Biochemist: How does a binder grip a site where charged arginines and lysines flank a patch of leucine, methionine and tryptophan? That is the problem posed by this Crp/Fnr family transcriptional regulator from Cyanobacteriota.

The target sequence is: MTEELLNVTAQPQDVLAKLRENEVFVVNSRRKNGLIIYKAHHAEFAGPGAVVGSIFDTDVTAILPVGDWSIVPPQSAAERQRAYLMRRQWLKLFKNVTEKVDPLQRVQTILNQFENWFDAETVNLLPDRAIAHLVGVLPMTVREVRRKGEW

The starting minibinder, 91 residues long, is: SDEELKELLKKMDLEAFIEYLKKLIRKYKGNNKKLEKEADKLYKIVDETEIEEEKKNQKIALTNAVIVAAMYPGMTADEIIKSLEDFAKEM

Predicted structure:
């Protein structure tokens, strides 16, 4: 019963307020879902199993849910540790993308990975700005890749 | 079959499951997209298997770590295995 109560569909504004009060959450590890976390000049993606909040997100400005999103408080120290490690795995994915490819290829790579993992409809609803902040490109670069439809 | 795998998963301790994941990574060496898809299938089977909650969560976390590592551009099987081992050590 407690797990289902903790899997409530919260409004993004309520979650954002709790993050600013240093509450910690974990993206539900049993769904294809996640949270785009905006910061002043970039964004990060917390995918299934990743921690949201704590030392990672002291500077959060906004959040954008992705897919059938669900977050839950961690139930143990072990779960918190695994969630920290999983957040680092998701961060390393985006770091590897931004270090190894030109801006067009960054966008193509992330669109392809997200489309394969989520689905095309979910990815199509993501704003150009969100993708741009995730991979360190201009929104115009994202728009151009989407206009061509090649990734 | 999936039912045979579920019975095996119930019996695997954490170290045995890590070795199972390494075998999966080696099987799909050079084809990270296929590895990702097969690890996603394994994830679903683990989730559906009657395993004690904490042990299930550990297996799910390890499987998800493989899925994400398989998404990294240009990662080799050896690098994915190293990533899994590092995750497991810190877990």
């Amino acid at each position: 019963m407690t797990e289902e109560l903790l899997n409530v569909t919260a409004q993004p504004q309520d979650v954002l307020a709790k993050l600013r009060e240093n509450e910690v959450f974990v993206v539900n590890s049993r769904r294809k879902n996640g949270l785009i976390i905006y910061k002043a000049h970039h964004a990060e993606f917390a995918g299934p199993g990743a921690v949201v909040g704590s030392i990672f997100d002291t500077d959060v400005t906004a959040i954008l849910p992705v897919g059938d999103w669900s977050i839950v408080p961690p139930q143990s120290a072990a779960e918190r540790q695994r969630a920290y490690l999983m957040r680092r795995q998701w961060l390393k994915l985006f770091k590897n993308v931004t270090e190894k490819v030109d801006p067009l290829q960054r966008v193509q790579t992330i669109l392809n990975q997200f489309e394969n993992w989520f689905d095309a409809e979910t990815v199509n609803l993501l704003p150009d700005r969100a993708i741009a902040h995730l991979v360190g490109v201009l929104p115009m670069t994202v728009r151009e890749v989407r206009r061509k439809g090649e990734w | 079959s999936d039912e045979e795998l579920k019975e095996l998963l119930k019996k695997m301790d954490l170290e045995a499951f890590i070795e199972y994941l390494k075998k999966l990574i080696r099987k799909y060496k050079g084809n990270n997209k296929k590895l990702e898809k097969e690890a996603d299938k394994l994830y679903k089977i683990v989730d559906e298997t009657e395993i004690e909650e904490e042990k299930k969560n550990q297996k799910i976390a390890l499987t998800n770590a493989v899925i994400v590592a398989a998404m990294y551009p240009g990662m080799t099987a050896d690098e994915i295995i190293k990533s899994l081992e590092d995750f497991a050590k810190e877990m």

Structural biologist: The binder presents helices 3, 4 and 5, which mix charged and nonpolar side chains. Every structure and binding change here is a computational prediction, unconfirmed by measurement. Each mutant is compared with its parent, the best design up to that point.

Biochemist: What does E54Q do in helix 4?

Structural biologist: Predicted affinity decreases sharply. Binder Glu54 forms a salt bridge with target Arg82, whereas the mutant cannot be placed reliably on the target. Glutamine has a similar shape but no charge, which suggests that the charge matters. Glu54 stays.

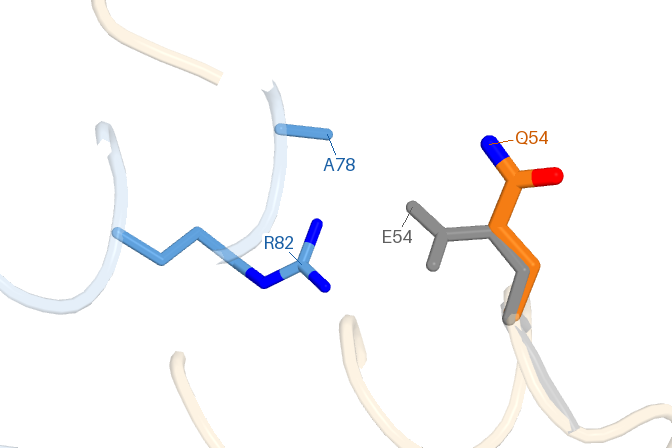
E54Q is overlaid on the parent's pose, with the old side chain gray, the new one orange, and target Ala78 and Arg82 blue. Only one of the repeated predictions is pictured each time, with dashes for its possible hydrogen bonds; a bond that most other predictions lack is treated as absent in the text.

Biochemist: And D47W, in helix 3?

Structural biologist: It is predicted to strengthen binding greatly, and this mutant becomes the parent. Binder Asp47 pairs with the charge of target Arg30; tryptophan instead lies against target Ser29 and Arg30. Covering this loop with a broad ring is probably worth more than an exposed salt bridge. Binder Tyr43 and Glu53 lose their Arg30 contacts, while binder Ala61, Asn64 and Pro73 gain contacts with target Arg82, Pro48 and Asn96, respectively.

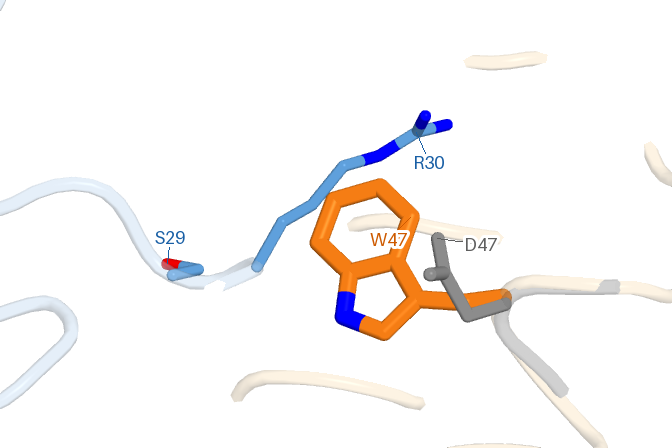
D47W is shown with target Ser29 and Arg30.

Biochemist: How do F87L and E90D fare together in helix 5?

Structural biologist: Predicted affinity decreases steeply, so neither is kept. Binder Phe87 rests on target Leu85, Met86 and Gln89. Binder Glu90 also touches Leu85, forms a salt bridge with target Arg88 and hydrogen-bonds through its backbone to target Gln81. The smaller replacements may fall short of these partners, but the mutant's pose is uncertain and the pair doesn't separate their effects.

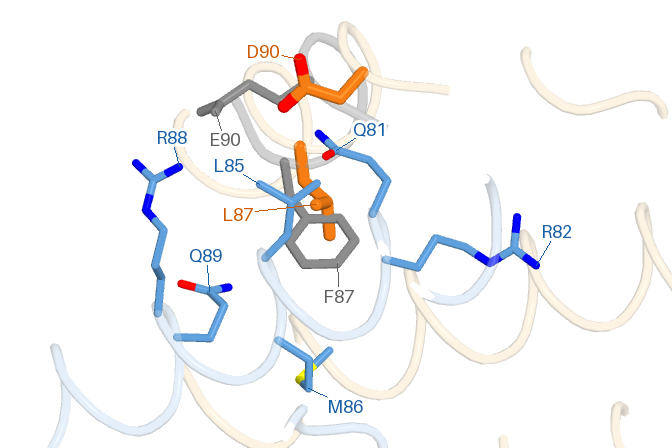
F87L and E90D are overlaid on the parent's pose near target Leu85, Met86, Arg88 and Gln89.

Biochemist: What about A16E in helix 2 with N57D in helix 4?

Structural biologist: The pair is predicted to weaken binding greatly and is dropped. In the parent, Ala16 has no consistent target contact and Asn57 only grazes target Arg82. No dependable complex emerges for the mutant, and those sparse contacts don't explain the loss.

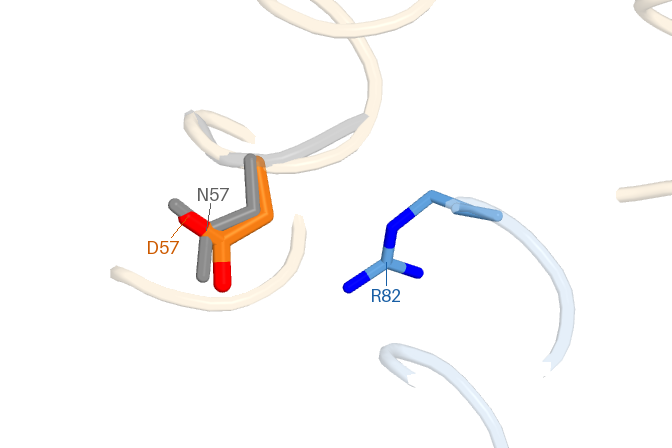
N57D is overlaid on the parent's pose beside target Arg82.

Biochemist: And N57E by itself?

Structural biologist: Again, predicted affinity decreases sharply, so the parent stands. Glutamate might look like a natural partner for target Arg82, which the binder's asparagine brushes, yet the mutant has no well-defined pose. A nearby opposite charge doesn't guarantee a salt bridge.

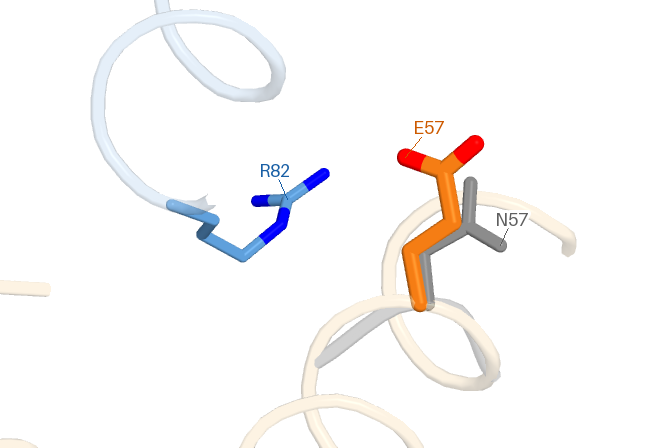
N57E is superimposed on the parent's pose near target Arg82.

Biochemist: What happens with A61L, a turn along helix 4?

Structural biologist: It is predicted to weaken binding severely, and alanine stays. Binder Ala61 sits against target Arg82, but the leucine mutant's placement is too uncertain to show what replaces that contact or why it fares badly.

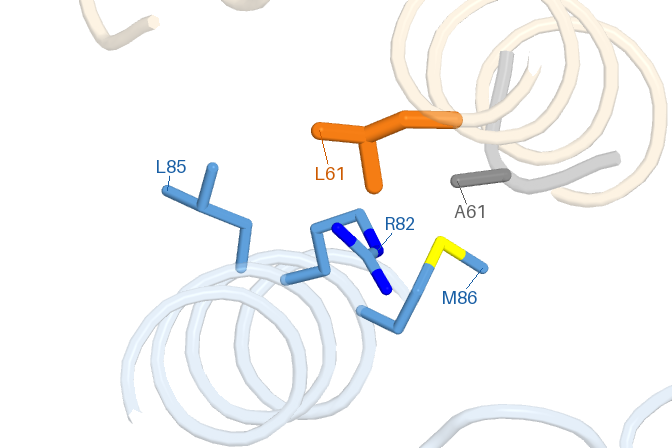
A61L is shown with target Arg82, Leu85 and Met86.

Biochemist: How does F87I do alone?

Structural biologist: There is a large decrease in predicted affinity, with no trustworthy pose, so binder Phe87 stays. Isoleucine is also hydrophobic, but its short, branched shape presumably cannot stand in for a flat ring spanning target Leu85, Met86 and Gln89.

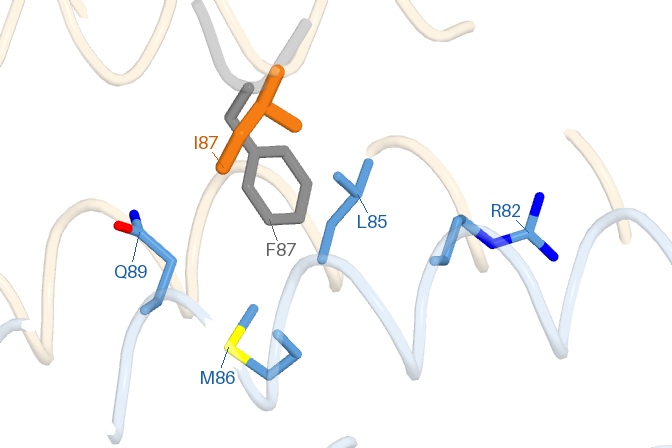
F87I is overlaid on the parent's pose with target Arg82, Leu85, Met86 and Gln89.

Biochemist: What does Y43K do in helix 3?

Structural biologist: Predicted affinity increases, and Y43K joins D47W in the parent. Lysine keeps tyrosine's hydrogen bond to the backbone of target Ser29 but gives up the packing there. Elsewhere, binder Lys33 gains contacts with target Asn112 and Asn116, and binder Glu36 hydrogen-bonds to Asn116, while binder Ala61, Asn64 and Ala65 lose contacts. The benefit may come from helix 3 settling differently.

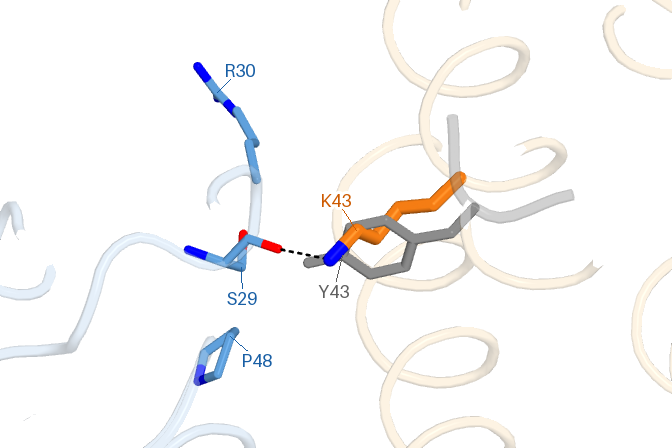
Y43K is shown with target Ser29, Arg30 and Pro48.

Biochemist: And A61Y with I67L, both in helix 4?

Structural biologist: Predicted affinity is about the same, so neither is adopted. Binder Ala61 now scarcely reaches the target, whereas tyrosine lies against target Gly49, Glu79, Arg82, Ala83 and Met86, hydrogen-bonding to Glu79 and the Gly49 backbone. Binder Leu67 touches target Trp117 as isoleucine does. Binder Asn57 gains hydrogen bonds, but binder Ser83 loses its bond to target Gln89. More contact need not mean tighter predicted binding.

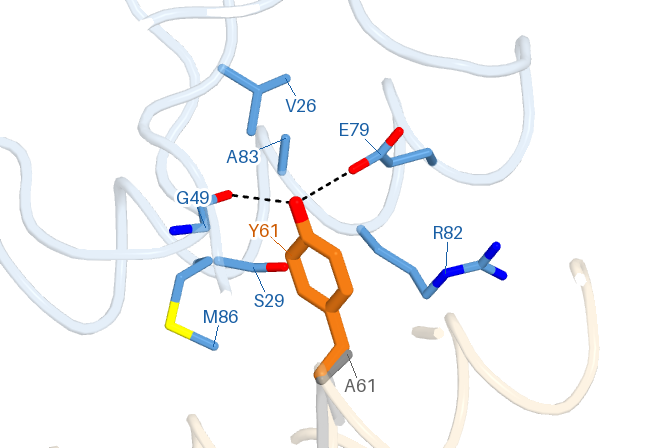
A61Y is shown with target Gly49, Glu79, Arg82, Ala83 and Met86.

Biochemist: What about Y72L, in the loop after helix 4?

Structural biologist: Predicted binding hardly changes, and the parent stands. Leucine loses tyrosine's hydrogen bonds to target Gln89 but still nestles against target Lys92 and Leu93. That suggests nonpolar contact is this position's main contribution.

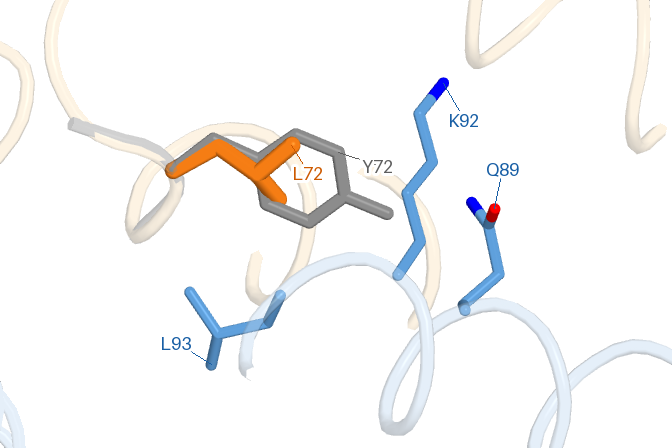
Y72L is shown with target Gln89, Lys92 and Leu93.

Biochemist: And M91D, at the binder's C-terminus?

Structural biologist: Predicted affinity decreases greatly, so methionine stays. Both residues touch target Arg82, but aspartate forms no salt bridge with it, and binder Glu90 loses its backbone hydrogen bond to target Gln81. Methionine may better suit the hydrocarbon stretch of the arginine.

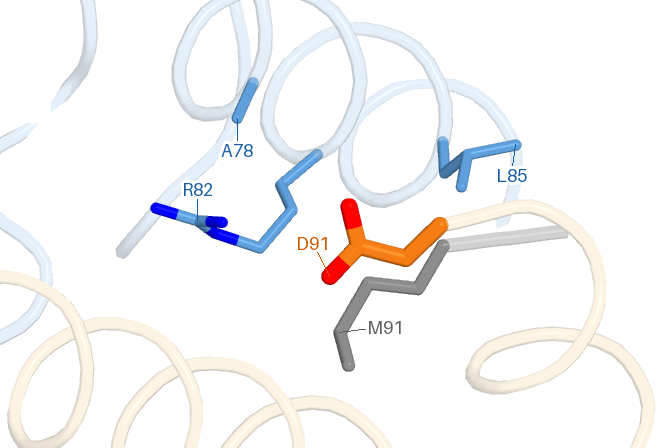
M91D is shown with target Ala78, Arg82 and Leu85.

Biochemist: How does N64S fare in helix 4?

Structural biologist: It leaves predicted affinity roughly level and isn't kept. Serine retains the contact with target Met86 but loses asparagine's hydrogen bond to the target Ser29 backbone. New contacts from binder Ala61, Ala65 and Met71 may compensate.

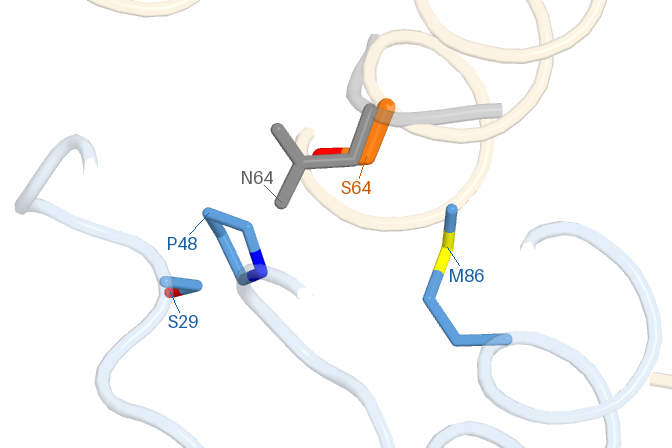
N64S is shown with target Ser29, Pro48 and Met86.

Biochemist: What happens when N57E is combined with Y72M?

Structural biologist: The pair is predicted to strengthen binding, and both enter the parent. Binder Met72 trades tyrosine's hydrogen bonds for packing against target Gln89, while still touching target Lys92 and Leu93. Binder Glu57 remains peripheral, skimming target Ser29 and Arg82. Binder Ala65 and Val68 gain contacts with Gln89 and Leu93, respectively, while binder Lys33 and Phe87 lose some packing. Flexible methionine may fit well here, but neither mutation can take the credit alone. Since N57E is predicted to weaken binding in an earlier parent, its effect seems to depend on context.

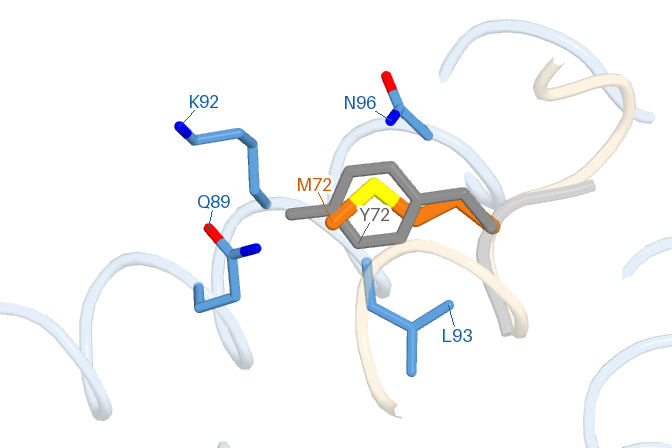
Y72M is shown with target Gln89, Lys92, Leu93 and Asn96.

Biochemist: What does E57F do from there?

Structural biologist: Predicted affinity is essentially unchanged, so glutamate stays. Phenylalanine likewise only skims target Ser29 and Arg82, which may be why such different side chains fare alike in this parent. Binder Lys33 regains its contact with target Asn116, while binder Glu53 loses a salt bridge to target Arg30 that is present again in the parent.

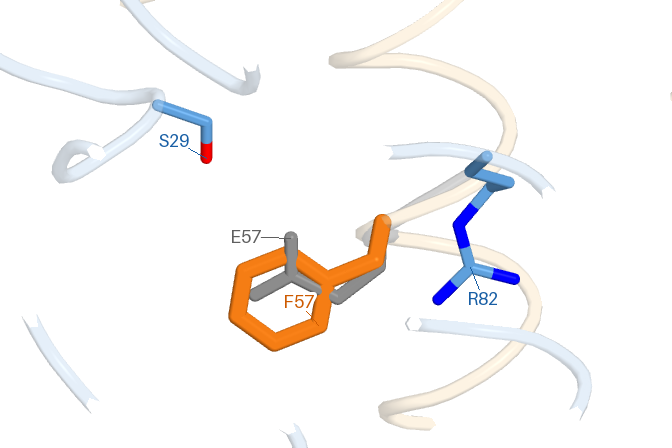
E57F is shown with target Ser29 and Arg82.

Biochemist: And E90L, in helix 5?

Structural biologist: There is little change in predicted binding, and the parent stands. Leucine gives up the salt bridge to target Arg88 but preserves the packing against target Leu85 and the backbone hydrogen bond to target Gln81. The charge here appears dispensable.

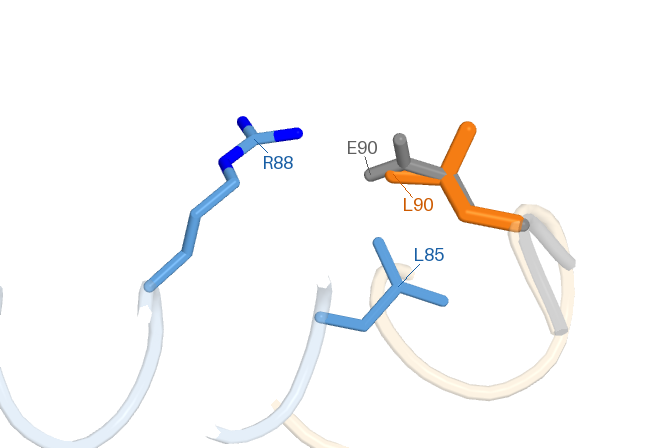
E90L is shown with target Leu85 and Arg88.

Biochemist: How about V68W, in helix 4?

Structural biologist: It is predicted to weaken binding greatly, so valine stays. Binder Val68 fits among target Met86, Gln89, Trp90 and Leu93. Tryptophan keeps only Trp90 of those, reaching instead to target Pro48 and Trp117, and binder Lys33, Glu36 and Ala65 lose contacts. The ring is probably too bulky for valine's niche and shifts the surrounding interface.

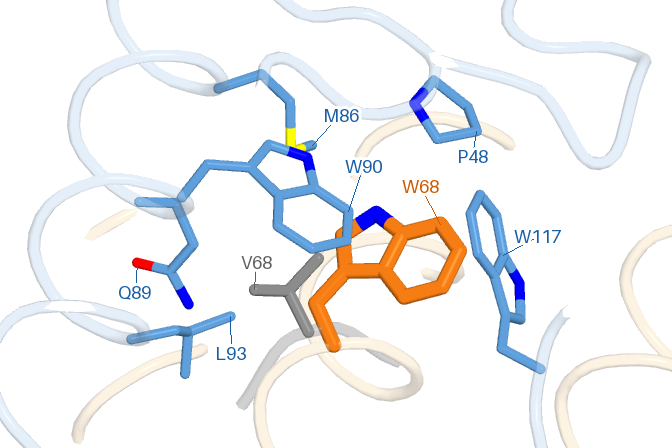
V68W is shown with target Pro48, Met86, Gln89, Trp90, Leu93 and Trp117.

Biochemist: What does M71S do at the end of that helix?

Structural biologist: Predicted affinity holds about steady, and methionine is retained. Binder Met71 lies against target Trp90, Leu93 and Trp117. Serine keeps only the Trp117 packing but hydrogen-bonds to target Gln113 and Trp117, which may offset the lost nonpolar contact.

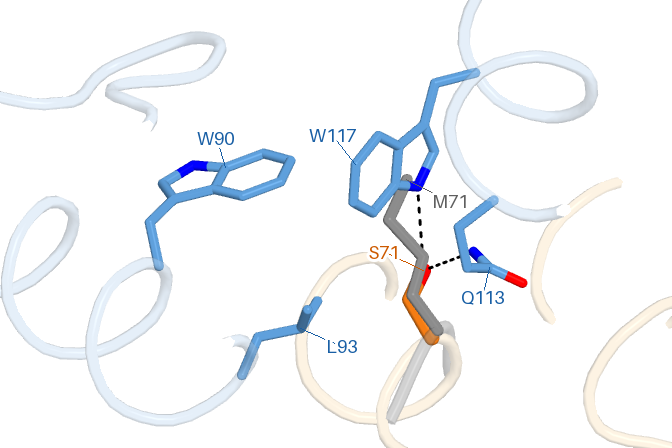
M71S is shown with target Trp90, Leu93, Gln113 and Trp117.

Biochemist: And A65I, also in helix 4?

Structural biologist: Predicted binding is much the same, so it isn't carried forward. Isoleucine keeps alanine's backbone hydrogen bond to target Gln89 and adds packing against target Met86 and Gln89. Binder Ser83 loses its own bond to Gln89, perhaps cancelling the gain.

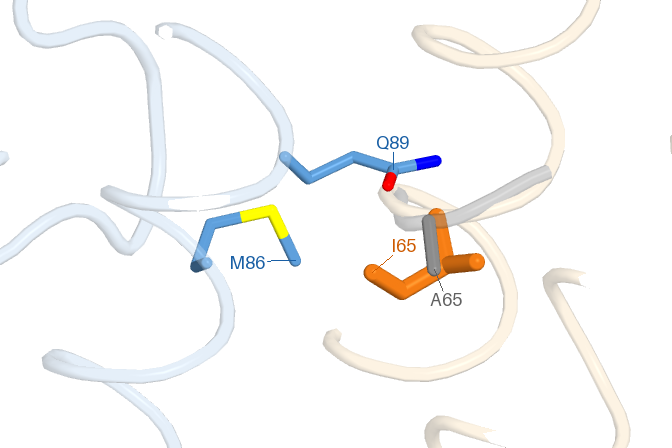
A65I is shown with target Met86 and Gln89.

Biochemist: Which design ranks highest overall?

Structural biologist: The one carrying Y43K, D47W, N57E and Y72M. Its predicted affinity is far above the starting design's, and its interface is modelled with confidence.

Its sequence is: SDEELKELLKKMDLEAFIEYLKKLIRKYKGNNKKLEKEADKLKKIVWETEIEEEKKEQKIALTNAVIVAAMMPGMTADEIIKSLEDFAKEM

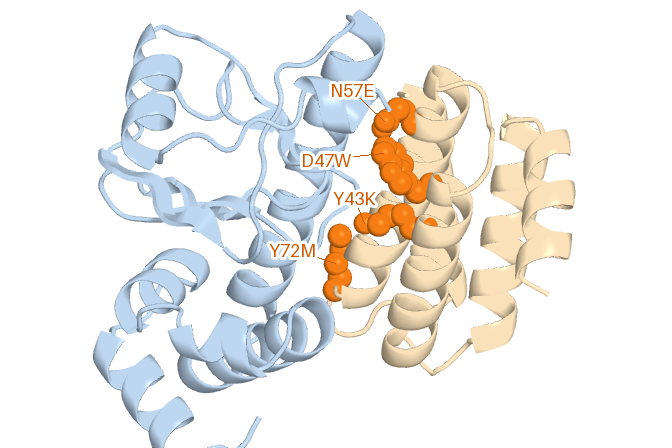
The whole final complex is shown with the target pale blue, the binder pale orange, and the side chains changed by Y43K, D47W, N57E and Y72M as orange spheres.

Biochemist: So what does this target want from a binder?

Structural biologist: The predictions favor a nonpolar center, with the binder's compact Val68 and aromatic Phe87 against the target helix that runs through Leu85 to Leu93. Beside them, binder position 72 suits a side chain that packs against target Lys92 and Leu93, methionine in the best design. At the target's Ser29 and Arg30 loop, they favor a broad ring at binder position 47 and a hydrogen-bonding lysine at 43. Target Arg82 is best served by both a negative charge from binder Glu54 and nonpolar contact from binder Met91.

They disfavor neutralizing binder position 54, swapping the ring at 87 for a branched chain, or placing tryptophan at 68, aspartate at 91 or leucine at 61. An acidic residue at 57 needs judging in each background. Binder positions 64, 65, 71 and 90 tolerate the single mutations tried there, with no predicted gain in affinity.